Scientist: The target is a carrier domain-containing protein from Streptomyces.

Target sequence: MTFVPELEAPPMTVAEMTEVWTSAFGTAHLGAHDDFFDCGGHSLTAARISQQIEVLTGVRLPALAVFDNPTPAGLTQVVNRTLQHTAGRS

Starting binder: SDDEEVSVLLAMAEQLVEESGSEDAREAFDRVRDVFRDNLGDPEVNEEVLDGLLDILDVLDKDEGFKEKRKPVRRLKNSIRALRRRR

The two are predicted to dock like this:
């Protein structure tokens, strides 16, 4: 494993996550508690969200995690827990 | 594309198969993955791949030792069915 992430210092905000979702769904109106599946999300949508999260944060999040945490608020918490654990390890 | 979505579904299914620890599920998954990889762009093969994934996920859904993961298993099955409805 040659993974050496360049971590962003601040945690991801729910607003930033909502924008990631907005881009993936192509909609202007998406709230922090909107359900991924109710918005028409499917496997490719989850992969796009996961890829953009990795670009923004360095967290390698499997696309399945979007299915497990299907709101922007919930997914933000998962990402930030991962960032906290990754940043705390030296 | 259809191949992109099937590829993501395969990756999600592989994660669940790994978490299950089932060697039978792993062998079935490897066969399905190999069929997809060897026949990219063939919609009839993609249909067979999706059938194979549903069969594997049906077994995992009924596995009492894997019941803590039934929610993501069922969500993945539903995602496969949704892809078929869009085609």

Colleague: The structures and binding effects here are all model predictions, so experiments might show something different.

Scientist: The first candidate is Q15E, in binder helix 1, where Q15 rests against target P62 and L64. Does it improve or worsen binding?

Colleague: It improves predicted binding and becomes the reference, the design that further edits build on. E15 touches the same two residues, while binder R86 loses contact with target H42, so the contacts don't explain the gain.

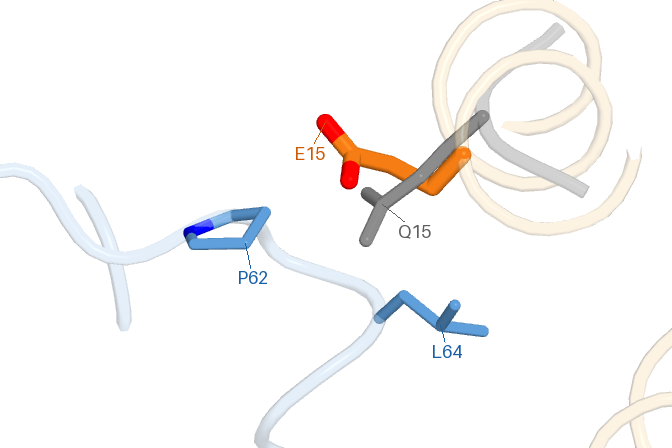
Q15E beside target P62 and L64, with the old side chain gray, the new one orange and target residues blue. These views use one predicted model apiece and draw its polar contacts as dashes; some don't hold up in repeat predictions, and the text doesn't count them.

Scientist: In helix 1, E4 touches target L44 and forms a salt bridge with target R48, while V8 sits against target S43 and A47. If the reference acquires E4W+V8Y, which way does binding move?

Colleague: Sharply downward, most likely. The model finds no reliable bound arrangement. Two bulky aromatics may crowd this surface, but neither can be blamed individually.

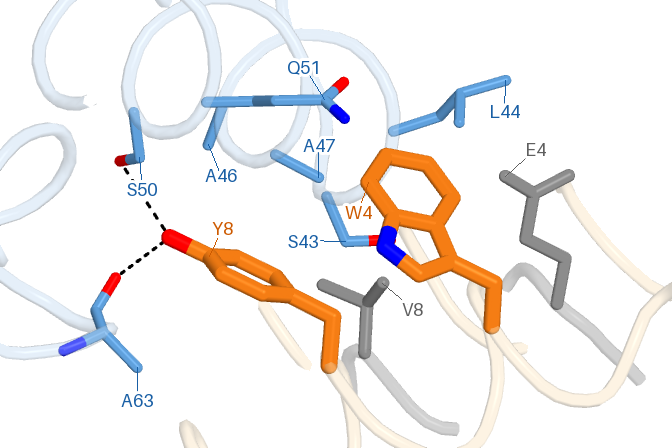
E4W+V8Y with nearby target residues, including S43, L44 and A47.

Scientist: K69, in binder helix 4, forms a salt bridge with target D68. Tell me if K69R compromises binding.

Colleague: It doesn't; predicted binding strengthens, and this is the new reference. R69 keeps the bridge. Arginine's broad charged group may meet the carboxylate with better geometry than lysine's tip.

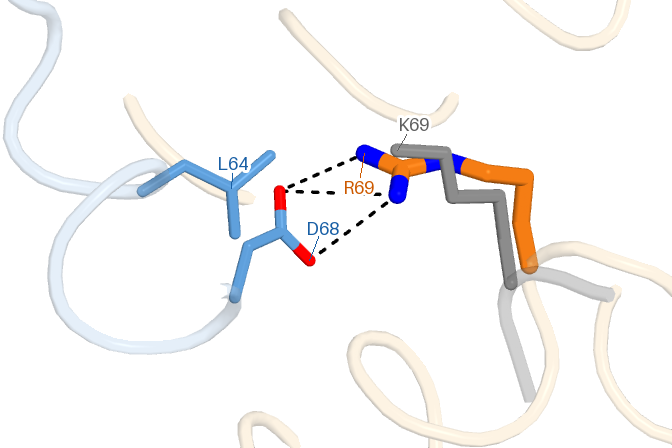
K69R with target L64 and D68.

Scientist: E19, in helix 1, only grazes target L64. Is E19Q better or worse for binding?

Colleague: Neither; the prediction looks neutral, so E19 stays. Glutamine makes the same glancing contact, suggesting that charge matters little at this edge.

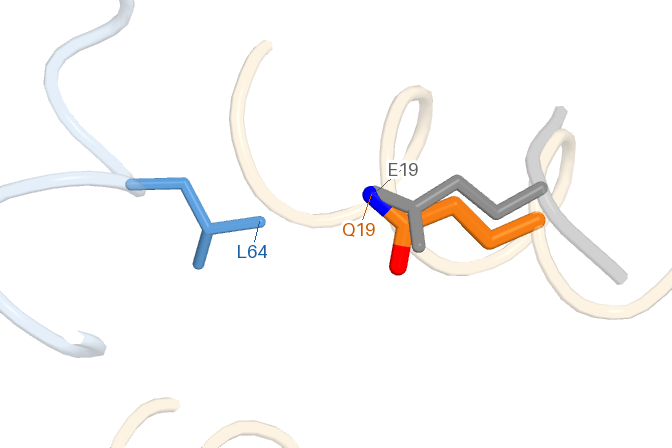
E19Q beside target L64.

Scientist: L76, in helix 4, lies against target F67. Where would L76I take binding?

Colleague: Probably nowhere; the prediction stays flat and L76 remains. Isoleucine also meets F67, and either hydrophobic shape seems to suit the ring.

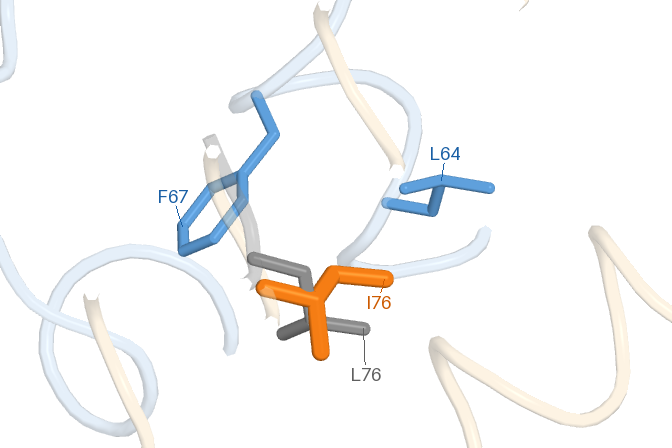
L76I with target L64 and F67.

Scientist: Also in helix 4, P72 touches target D68, while A82 has no lasting target contact. Does P72T+A82G compromise binding?

Colleague: No, it is predicted to strengthen it, and both edits join the reference. T72 rests on target L64 and hydrogen-bonds to D68. G82 makes no lasting contact, but binder S79 gains a hydrogen bond to the backbone of target S43. Threonine offers a hydroxyl that proline lacks, and removing proline may relax the helix, though the two edits' contributions can't be separated.

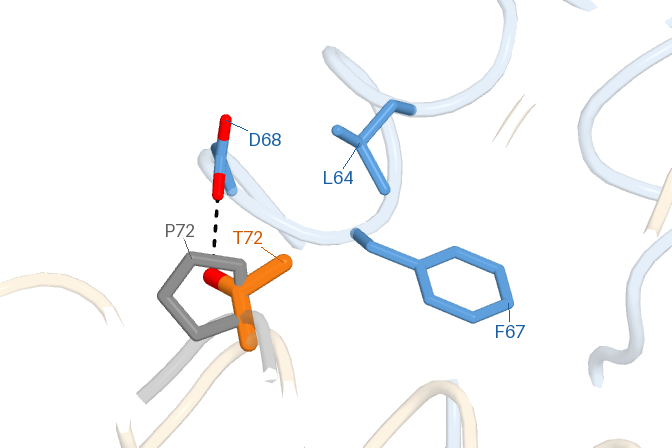
P72T with target L64, F67 and D68.

Scientist: R69G removes the helix 4 side chain that pairs with target D68. Does that improve or worsen binding?

Colleague: It worsens predicted binding. Glycine cannot make the salt bridge, which likely explains the drop. Binder T72 now presses against D68, but binder L76 loses target F67, and binder S79 loses its bond to target S43.

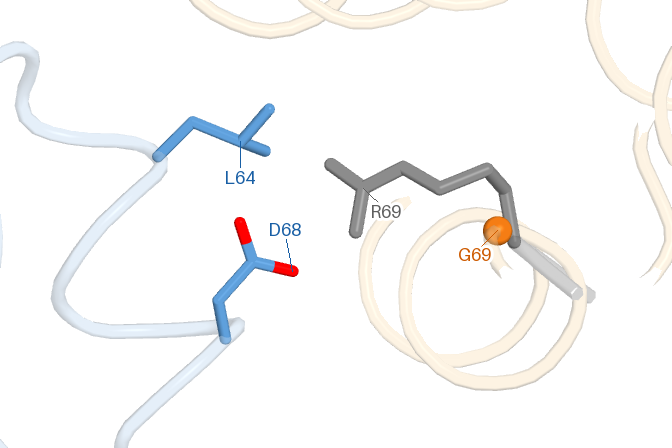
R69G with target L64 and D68.

Scientist: Binder E15 now touches only target L64. If the reference reverts through E15Q, which way does binding go?

Colleague: It is expected to stay level, so E15 is kept. Q15 reaches both P62 and L64 on the target. Glutamate's earlier advantage isn't evident in this background.

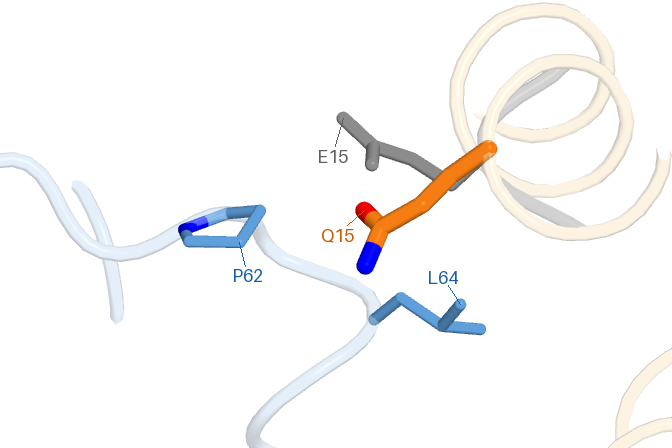
E15Q with target P62 and L64.

Scientist: T72, in helix 4, touches target L64 and hydrogen-bonds to D68. Tell me if T72K compromises binding.

Colleague: Yes, severely, according to the prediction. K72 contacts both residues and forms a salt bridge with D68, but binder R69 loses its own. The two positive side chains may compete for one carboxylate, whereas threonine can share it with arginine.

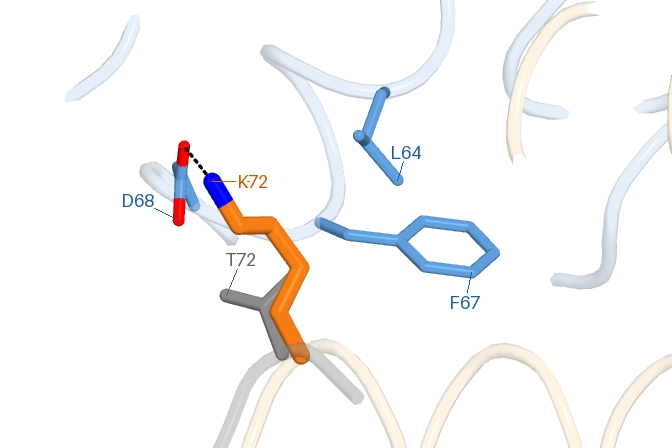
T72K with target L64, F67 and D68.

Scientist: In helix 1, M12 nestles among target S43, A63, L64 and F67, and E15 touches L64. Does M12R+E15S help or hurt?

Colleague: It hurts predicted binding badly, leaving no dependable placement on the target. Pushing a charge into methionine's largely nonpolar site is a plausible cause, though the edit at position 15 may contribute.

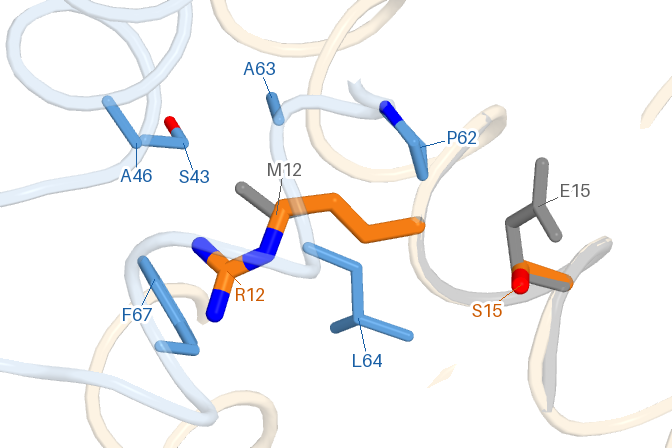
M12R+E15S laid onto the reference's pose, near target S43, P62, A63, L64 and F67.

Scientist: E5, in helix 1, hydrogen-bonds to target H42 and S43 and leans on L44. Which direction would E5T move binding?

Colleague: Downward, the model suggests. T5 only brushes S43 and L44, probably being too short to make glutamate's bonds. Binder S79 also loses its bond to target S43, and binder R86 its contact with target H42.

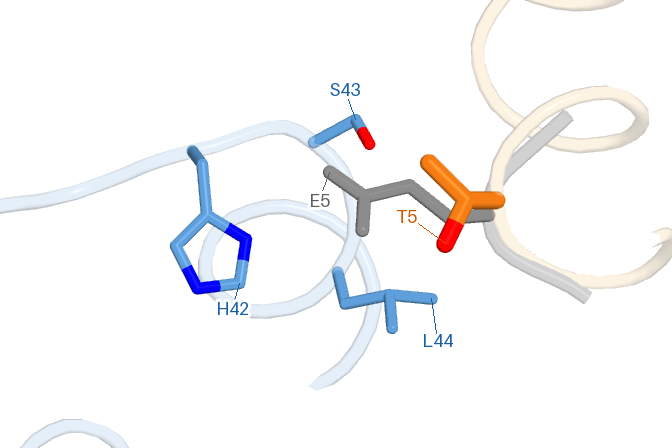
E5T with target H42, S43 and L44.

Scientist: In the reference's helix 4, R69 pairs with target D68 and R86 touches target H42. Does R69K+R86K compromise binding?

Colleague: Yes, predicted binding weakens. K69 keeps the bridge and binder T72 gains packing against D68, but K86 has no stable contact, and binder E5 and S79 lose their bonds to target S43. Charge alone seems insufficient, in keeping with the K69R result, although either edit could contribute here.

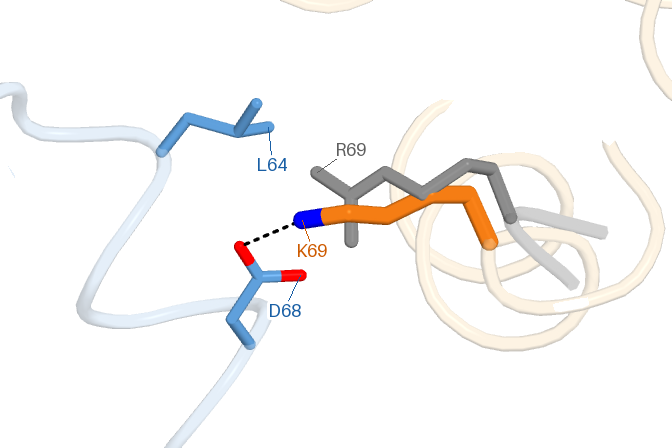
R69K with target L64 and D68.

Scientist: Back in helix 1, E4 lies against target L44. Does E4I improve or worsen binding?

Colleague: Neither, by the prediction, so E4 stays. Isoleucine only skims L44, so its extra hydrophobic surface probably goes unused.

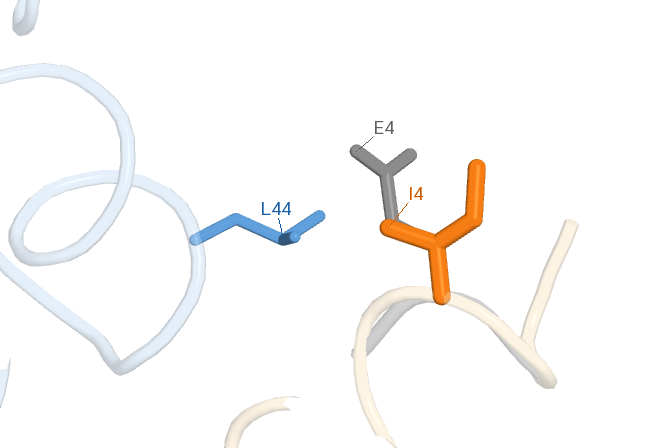
E4I beside target L44.

Scientist: N78, in helix 4, has no persistent target contact. Suppose the reference acquires N78R: where does binding go?

Colleague: Probably nowhere; computed binding is about the same, and N78 remains. Arginine finds no partner either, presumably because the position lies outside the interface.

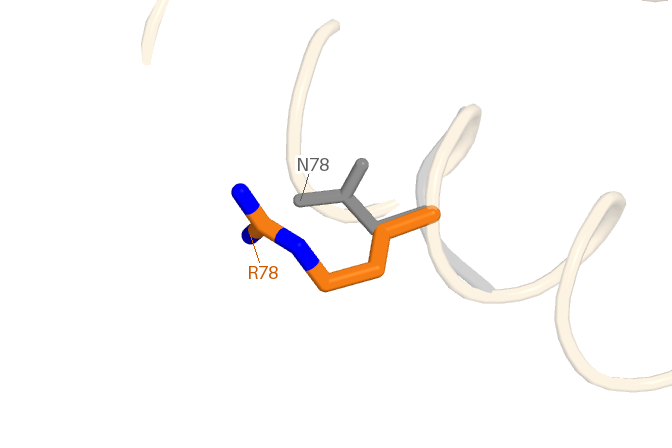
N78R, with no target residue close enough to be drawn.

Scientist: R75, in helix 4, lies against target F37 and F67 and hydrogen-bonds to the F67 backbone. Tell me if R75K compromises binding.

Colleague: No, predicted binding is intact, though the reference keeps R75. Lysine preserves all those contacts, apparently because it too has a long stem for the rings and a tip that donates hydrogen bonds.

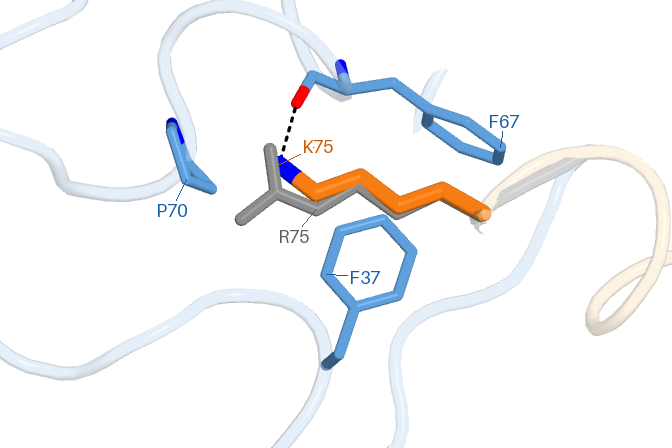
R75K with target F37, F67 and P70.

Scientist: E15R reverses the charge where helix 1 touches target L64. Is binding better or worse?

Colleague: Neither; the modelled effect is neutral, and E15 stays. R15 touches target P62 instead, which suggests that this position has no strict charge requirement.

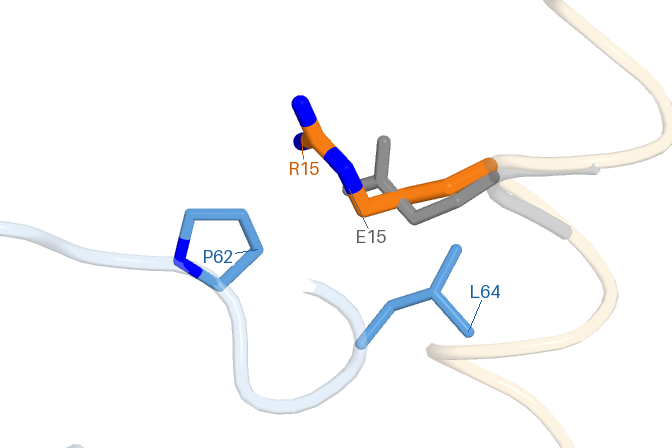
E15R with target P62 and L64.

Scientist: Binder M12 contacts target S43, A63, L64 and F67, and binder L76 shares F67. Which way would M12G+L76F move binding?

Colleague: Steeply downward, in the prediction. G12 scarcely reaches A63 and L64. F76 meets target L64 and F67, and binder E15 gains hydrogen bonds to the backbone of target A63 and L64. Those additions probably can't repay the loss of methionine's packing, though neither edit is seen alone.

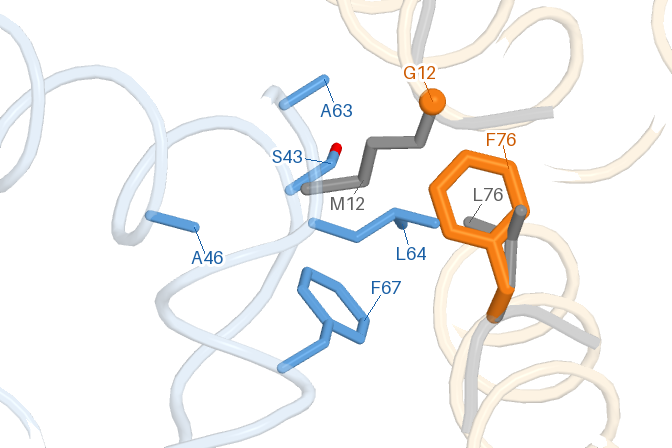
M12G+L76F with target S43, A46, A63, L64 and F67.

Scientist: R69L puts a hydrophobic residue where helix 4 forms its salt bridge with target D68. Does it compromise binding?

Colleague: Yes, the predicted loss is large. L69 holds no stable target contact, and binder L76 loses target F67, as it does with glycine at 69. The bridge may help hold this helix against the target.

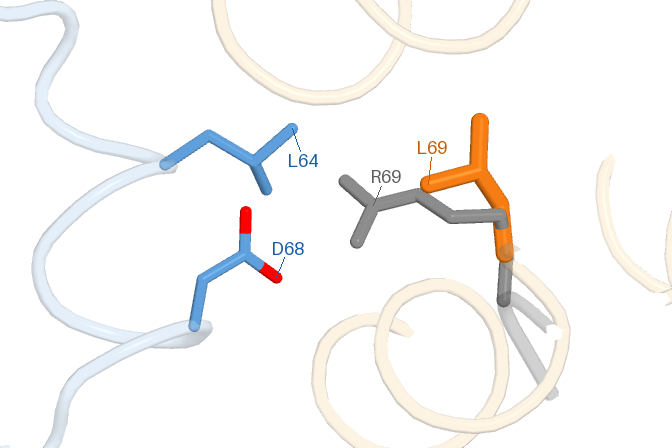
R69L with target L64 and D68.

Scientist: Which candidate is best overall?

Colleague: The one carrying Q15E+K69R+P72T+A82G. It is predicted to bind far better than the start, with a confidently modelled interface.

Its sequence: SDDEEVSVLLAMAEELVEESGSEDAREAFDRVRDVFRDNLGDPEVNEEVLDGLLDILDVLDKDEGFKERRKTVRRLKNSIRGLRRRR

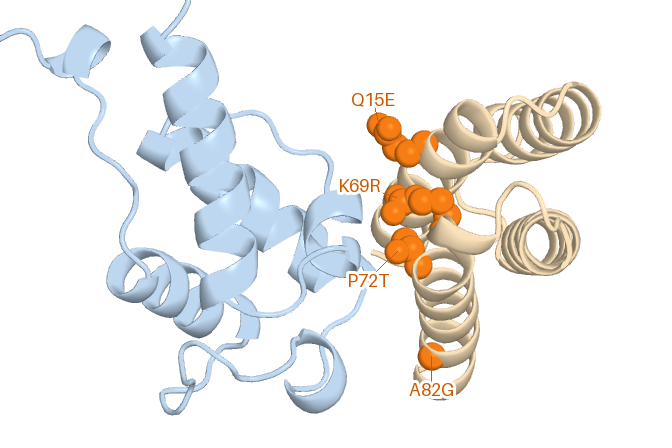
The final complex, with the target pale blue, the binder pale orange and side chains that differ from the start as orange spheres.

Scientist: What does this target want from a binder?

Colleague: The predictions favor two helices that cover the nonpolar patch at target L64 and F67, with polar anchors around it. In binder helix 1, that means a long nonpolar side chain like M12, supported by V8, L9 and L16, and a glutamate at 5 to reach target H42 and S43.

In helix 4, they favor arginine at 69 and a small hydrogen-bonding residue like threonine at 72, sharing target D68. Arginine or lysine at 75 and leucine or isoleucine at 76 cover target F67, while binder S79 and R86 reach target S43 and H42. Binder positions 4, 15, 19 and 78 look more tolerant.

The predictions argue against shortening E5, removing the charge at 69 or adding a rival positive charge at 72. On the less certain evidence of paired edits, they also disfavor arginine or glycine at 12, and bulky aromatics at 4 and 8 together.